Student: The target is a DUF1934 domain-containing protein from Eubacteriales. What is its binding site like?

Tutor: Mostly strands, with neighbouring loops and a short helix, mixing hydrophobic side chains with charged ones. The structures and binding effects here are computed, and would need confirming by experiment.

Student: The target sequence is: MGRKILLRIRGSRLDRDGKSNTMELITEGHLSEKDGIYYIEYEESRISGMEGVKNLISVREDKVSMQRSGSRPDRFLFEQGKKYMSSYQTSCGALQMGIYPIEVTHEMGENQGQVDLKYQLDIGGRHTGTGELELFYS

The starting binder, a nanobody, is: QLQLVESGGGLVQAGGSLRLSCTASGSALIMGWFRQGPGKEREFVASIDLSSGTTYYVDSVKGRFTISRDNAKNTLYLQMNSLKSEDTAVYYCAARQDPIILLVDHWGKGTRVTVSS

Backbone model:
């Protein structure tokens, strides 16, 4: 059970060729806290093409996780200095994905807070660019 | 890097059907279709999660459009039935490779669909 919050979520990517792309989602979500862990829940919008997909962000002192309904893999972990590897099964075989957190910071308060993730993304062993995800709530 | 090539667009009478194809040169996490009508912004039409097979549709096409995939050919399809004049648009194949930020990473050049009354 969580309190209703207003979320501003900004995503940006800078690809290998220097081309940038950004998105912003302003939506309602829910914030809860248990045993020093903050939980943020929200749903994707039609703009993402994933309407109805639920996201759960868990914020601990030293790591952030994201869990997304209907995805495989359905969980992503961000810990400073630690690579997260996953394998995505496709018709052409397994696609290896590497997520390399560059920055994992957060400032969580009862009335407002912020989570900032910056990462490098590798697909099939090839660097594809960097991503930044900023989440603000109030 | 990832190349997306659409085909199958054309002129069709209202109530008719078309099937769009998109052949991909590699793998993605999610593939789908967007469209841009005259004087409008590009809008989401349909997508499929390539690992789970879960599909998503904008409400205006539910029951009329079906997204599917031929795994052996690495080809994405959009079967469009009961076409309406409002479906007239350039249709773009789209792919996402980033599981964190749900931004389209790759676009095809588009294929034109014109629905006449």
């Amino acid at each position: 059970m969580g309190r209703k919050i207003l979320l501003r979520i900004r995503g940006s990517r800078l690809d290998r060729d220097g081309k940038s792309n950004t998105m912003e989602l302003i939506t309602e979500g829910h914030l809860s806290e248990k045993d020093g862990i903050y939980y943020i829940e929200y749903e994707e919008s039609r703009i993402s093409g994933m309407e109805g997909v639920k996201n759960l962000i868990s914020v601990r002192e030293d790591k952030v996780s994201m869990q997304r309904s209907g995805s495989r893999p359905d969980r992503f972990l961000f810990e400073q200095g630690k690579k997260y590897m996953s394998s995505y099964q496709t018709s052409c075989g397994a696609l290896q994905m590497g997520i390399y957190p560059i920055e994992v910071t957060h400032e969580m308060g009862e009335n407002q807070g912020q989570v900032d993730l910056k990462y490098q993304l590798d697909i099939g062993g090839r660097h594809t660019g960097t991503g930044e995800l900023e989440l603000f709530y109030s | 890097q990832l190349q997306l090539v659409e085909s199958g667009g054309g002129l069709v009478q209202a109530g008719g059907s078309l099937r769009l194809s998109c052949t991909a040169s590699g793998s993605a996490l999610i593939m789908g279709w967007f469209r841009q009508g005259p004087g409008k912004e590009r809008e989401f039409v349909a997508s499929i999660d390539l690992s789970s097979g879960t599909t998503y549709y904008v409400d205006s096409v539910k029951g009329r459009f079906t997204i599917s995939r031929d795994n052996a050919k690495n080809t994405l399809y959009l079967q469009m039935n009961s076409l309406k004049s409002e479906d007239t648009a350039v249709y773009y194949c789209a792919a996402r490779q980033d599981p964190i930020i749900l931004l389209v990473d790759h676009w095809g050049k588009g294929t034109r669909v014109t629905v006449s009354s």

Numbering runs sequentially along each chain, not by an antibody scheme. The first step is S51Y, where the binder's Ser51 only grazes target Arg72, Tyr88 and Gln89. Is binding impaired?

Tutor: No, it's predicted to be preserved. Tyr51 rests against target Arg72, but contacts elsewhere are both gained and lost, perhaps cancelling out. The start remains the working design.

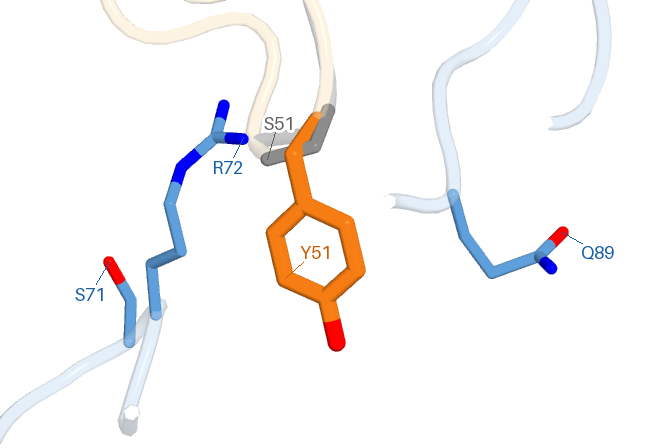
S51Y near target Arg72 and Gln89, with the old side chain gray, the new one orange and target residues blue. Only one of the repeated predictions is pictured each time, with dashes for its possible hydrogen bonds; the text follows the consensus of the predictions, so the two can differ.

Student: Binder Asp98 forms a salt bridge with target Arg13, hydrogen-bonds to Tyr119 and touches Leu121. Does the D98E variant bind less well?

Tutor: Yes, far less well in the prediction, with no reliable placement on the target. The charge is unchanged, so the extra length may be responsible.

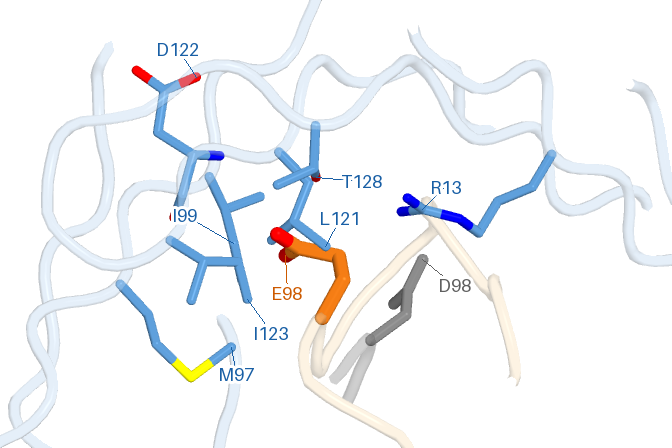
D98E overlaid on the earlier pose, near target Arg13 and Leu121.

Student: Binder Pro99 contacts target Phe76, Met97 and Leu121, and its backbone hydrogen-bonds to Arg68. Is complex formation favoured or disfavoured by P99F?

Tutor: Disfavoured, the model suggests, and the binding geometry is uncertain. Proline's compact, rigid ring may help shape this loop.

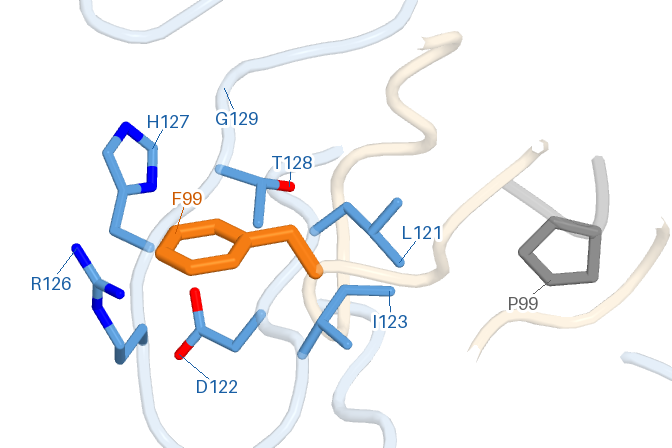
P99F overlaid on the earlier pose, near target Leu121 and Ile123.

Student: S51F/P99V changes both that lightly engaged serine and that proline. Is binding impaired?

Tutor: Yes, predicted binding is severely impaired, with no dependable structure to inspect. Losing proline is a plausible cause, but neither mutation is isolated.

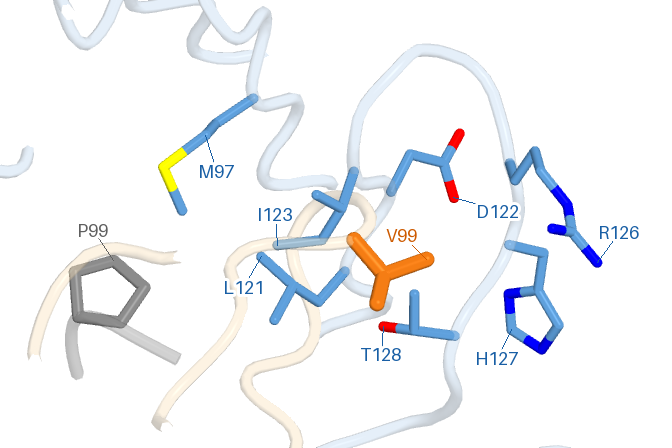
P99V overlaid on the earlier pose, near target Met97 and Leu121.

Student: D98R/L102E replaces the bridging aspartate and binder Leu102, which touches target Glu44, Ser48, Met50 and Arg68. Does this variant bind less well?

Tutor: Yes, it's expected to bind far less well, and its position is unresolved. Arginine could repel target Arg13, and glutamate could repel Glu44, though their effects can't be separated.

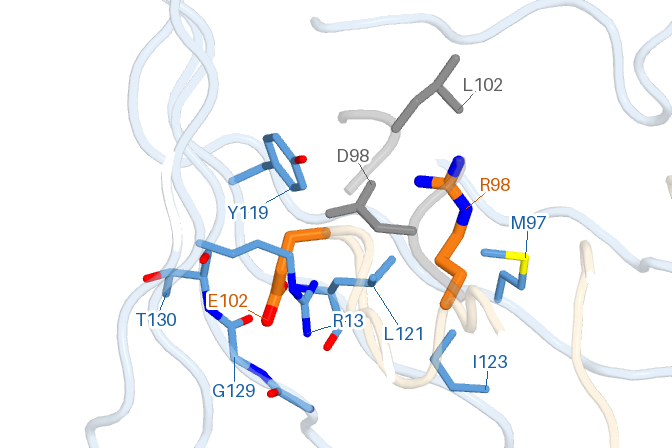
D98R/L102E overlaid on the earlier pose, near target Arg13 and Tyr119.

Student: Is complex formation favoured or disfavoured by D98L, which puts a hydrophobic side chain in that aspartate's place?

Tutor: Strongly disfavoured in the prediction, with no convincing arrangement. Leucine has a similar shape but offers neither salt bridge nor side-chain hydrogen bond, suggesting that those matter.

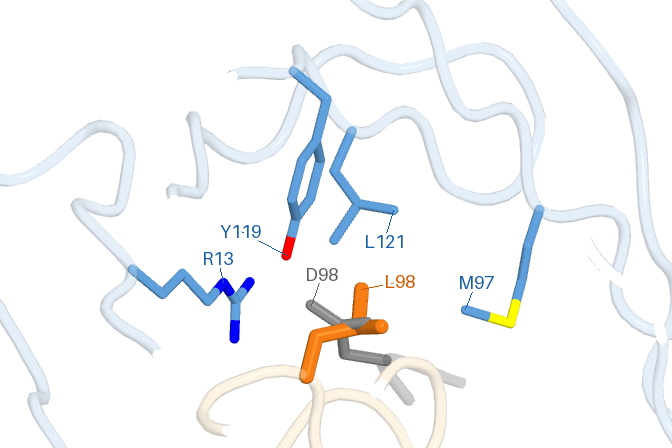
D98L with target Arg13, Tyr119 and Leu121.

Student: Binder Leu50 hardly reaches target Gln89. Is binding impaired by L50W?

Tutor: Not at all; it's predicted to be enhanced. Trp50 lies against target Thr90 and Ser91, its broad ring probably covering loop surface that leucine misses. L50W joins the working design.

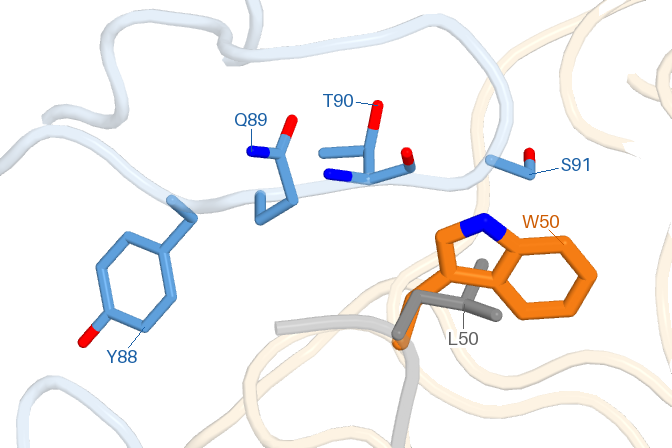
L50W with target Gln89, Thr90 and Ser91.

Student: W50T replaces the ring touching that loop. Does this variant bind less well than the working design?

Tutor: Yes, less well, as modelled. The backbone of Thr50 hydrogen-bonds to target Ser91, but binder Ile101 and Leu102 lose some packing. The new bonds apparently don't compensate, so Trp50 stays.

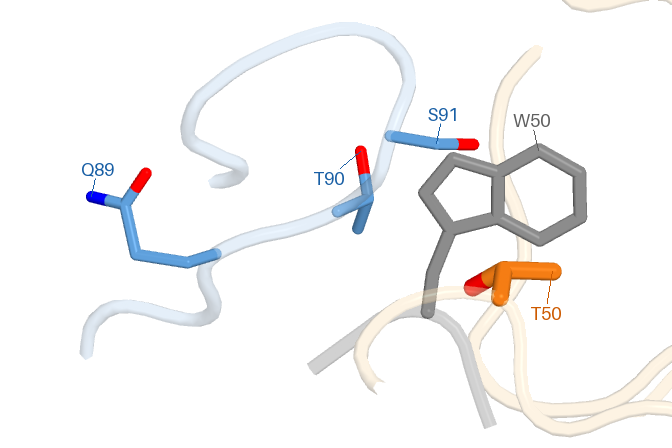
W50T with target Gln89, Thr90 and Ser91.

Student: Binder Ala28 hydrogen-bonds through its backbone to target Ser91, while binder Leu102 touches target Glu44, Met50 and Arg68. Is complex formation favoured or disfavoured by A28K/L102P?

Tutor: Favoured, by prediction. The binder shifts: the Lys28 backbone bonds to target Tyr88, and Pro102 meets target Ile9 and Tyr42. This seating may fit better, though neither mutation can take sole credit. Both carry forward.

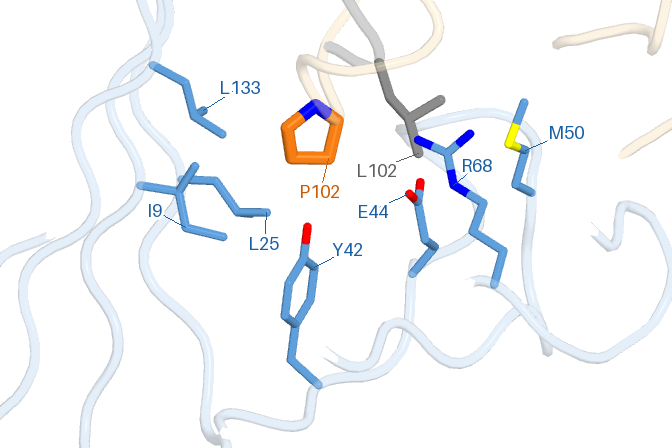
L102P with target Ile9, Tyr42 and Glu44.

Student: Binder Val104 just brushes target Met23 and Ile47. Is binding impaired by V104F?

Tutor: No, computed binding is enhanced. Phe104 settles against target Ile47, Ser48 and Gly49, probably because its larger ring can reach the end of the helix. It enters the working design.

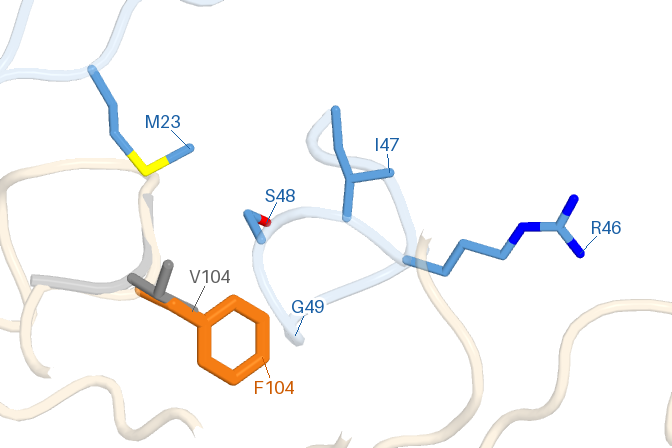
V104F with target Ile47, Ser48 and Gly49.

Student: Does the F104A variant, with a methyl group replacing the side chain on that helix, bind less well?

Tutor: Yes, far less well in the model, and it can't be placed reliably. Size seems to help here, although lost ring contacts aren't the whole explanation, since valine manages with very little contact.

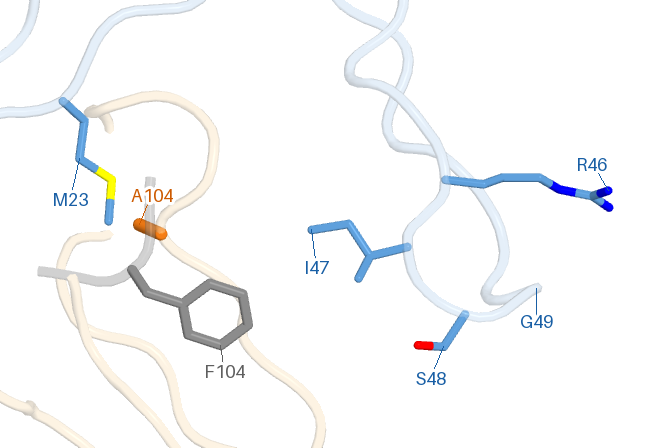
F104A with target Met23, Ile47 and Ser48.

Student: Binder Ser51 now touches target Thr90 and hydrogen-bonds to its backbone. Is binding impaired by S51Y in this setting?

Tutor: Yes, it's predicted to be impaired. Tyr51 contacts target Thr90 and Leu95 and makes a backbone bond to Ser91, but binder residues 27 to 29 lose contacts with target Tyr88 and Arg72. Unlike before, serine has a hydrogen bond to lose, which may explain the difference.

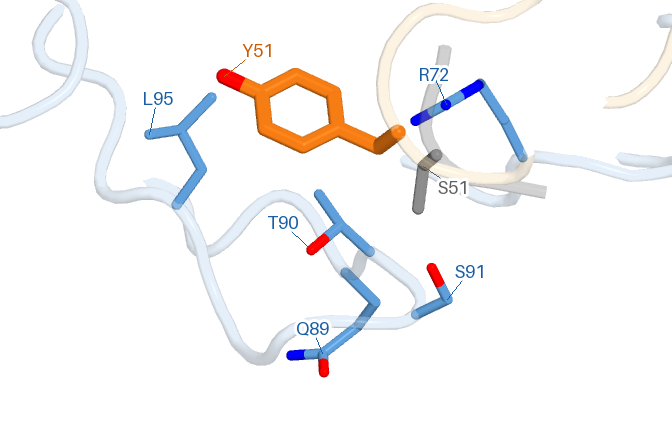
S51Y with target Thr90, Ser91 and Leu95.

Student: Binder Arg96 forms a salt bridge with target Glu44, bonds to the Ser48 backbone and touches Met50, though it lies near the like-charged Arg68. Binder Leu103 touches target Met23. Is complex formation favoured or disfavoured by R96T/L103I?

Tutor: Heavily disfavoured, as computed. Thr96 only skims target Met50, while Ile103 meets target Ser12, Asn21, Thr22 and Met23. The binder shifts, and its residues 27 to 29 lose those same contacts. Removing the salt bridge may contribute, but this step can't separate the mutations.

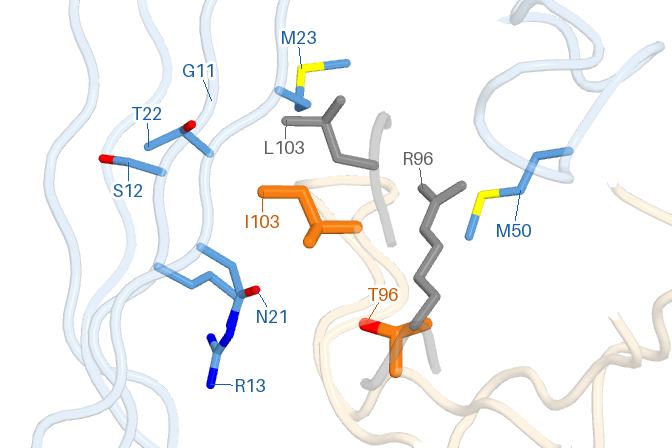
R96T/L103I with target Asn21, Met23 and Met50.

Student: Binder Asp98 still engages target Arg13, Tyr119 and Leu121. Is binding impaired by D98E in the present working design?

Tutor: Yes, modelled binding is impaired. Glu98 keeps all those partners, and binder Ser51 switches its hydrogen bond from target Thr90 to Arg72. The contacts don't clearly explain the loss.

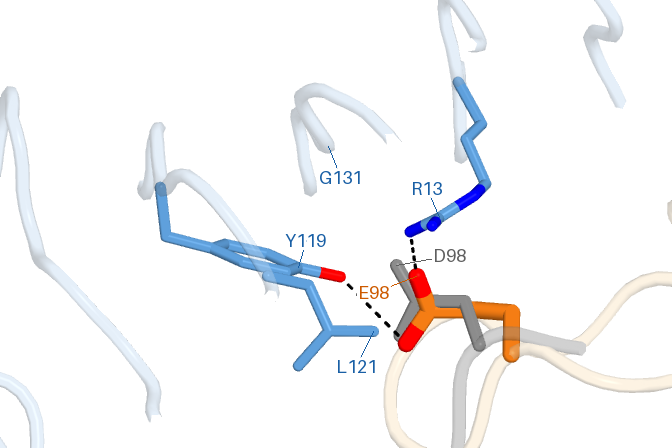
D98E with target Arg13, Tyr119 and Leu121.

Student: Binder Pro99 sits against target Phe76 and Met97, with its backbone bonded to Arg68, and binder Ile101 against target Gly11 and Arg13. Does the P99F/I101F variant bind less well?

Tutor: Yes, much less well, by prediction. Phe99 keeps the bond and touches target Met50, Arg72 and Phe76, while Phe101 adds target Ser12, Asn21 and Met23. But the binder moves, again losing contacts at its residues 27 to 29. Together, the rings may be too bulky for the previous seating.

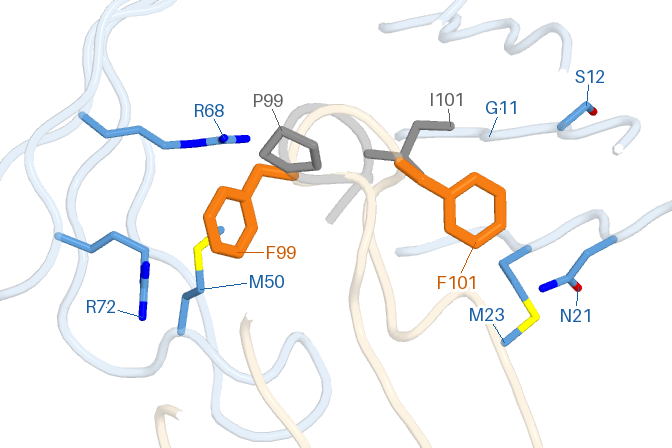
P99F/I101F with target Asn21, Met23, Met50 and Arg72.

Student: Is complex formation favoured or disfavoured by S51F alone, replacing the serine bonded to target Thr90?

Tutor: It's expected to be disfavoured. Phe51 touches target Thr90 and Leu95 without that bond, and binder residues 27 to 29 lose contacts as they do with tyrosine. A ring here probably unsettles the neighbouring loop.

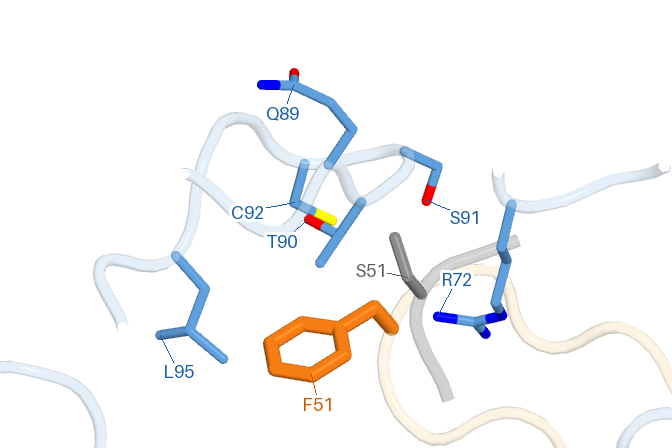
S51F with target Thr90 and Leu95.

Student: Binder Leu29 nestles among target Met50, Arg72 and Tyr88, with a backbone hydrogen bond to Arg72. Is binding impaired by L29S?

Tutor: Yes, impaired in the prediction. Ser29 makes just a backbone bond to target Tyr88, and is probably too small and polar to replace leucine's packing.

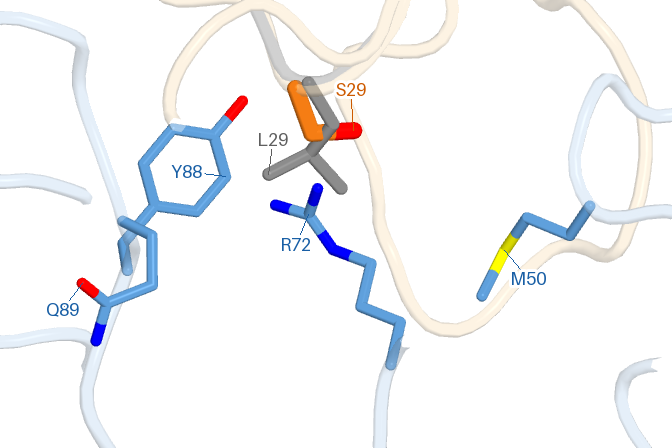
L29S with target Met50, Arg72 and Tyr88.

Student: Which design ranks highest overall?

Tutor: A28K/L50W/L102P/V104F, which is predicted to bind far better than the start and has a confidently modelled interface. Its sequence is: QLQLVESGGGLVQAGGSLRLSCTASGSKLIMGWFRQGPGKEREFVASIDWSSGTTYYVDSVKGRFTISRDNAKNTLYLQMNSLKSEDTAVYYCAARQDPIIPLFDHWGKGTRVTVSS

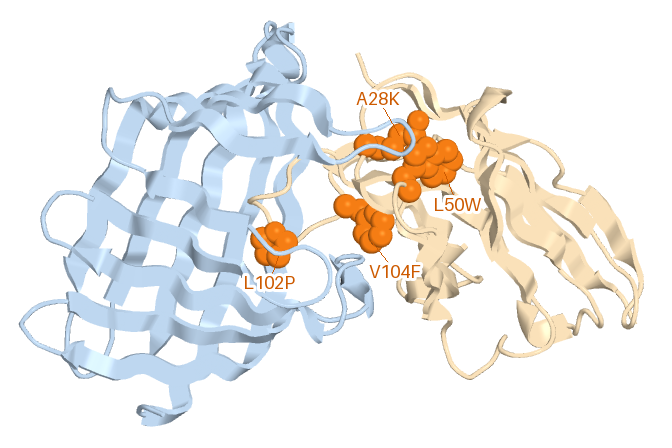
The whole complex, with the target pale blue, the binder pale orange and the A28K/L50W/L102P/V104F side chains as orange spheres.

Student: What does this target want from a binder?

Tutor: The predictions favour an interface centred on binder residues 96 to 104. Position 98 suits a short acid, aspartate, facing target Arg13 and Tyr119. Binder Pro99 and Ile100 cover the hydrophobic patch around target Phe76, and an aromatic ring at 104 reaches the helix. Binder Arg96, paired with target Glu44, also looks useful, as do the binder's Lys28, Ile101 and Pro102, but their evidence comes from paired mutations.

Elsewhere on the binder, the predictions favour hydrophobic leucine at 29, a small hydrogen-bonding serine at 51, and tryptophan at 50, although its loop contacts are no longer evident in the final complex. They argue against lengthening, neutralising or reversing the acid at 98, replacing Pro99, shrinking 29, 50 or 104, and putting a ring at 51 once serine is bonded there. New local contacts are a poor guide when established ones are lost elsewhere.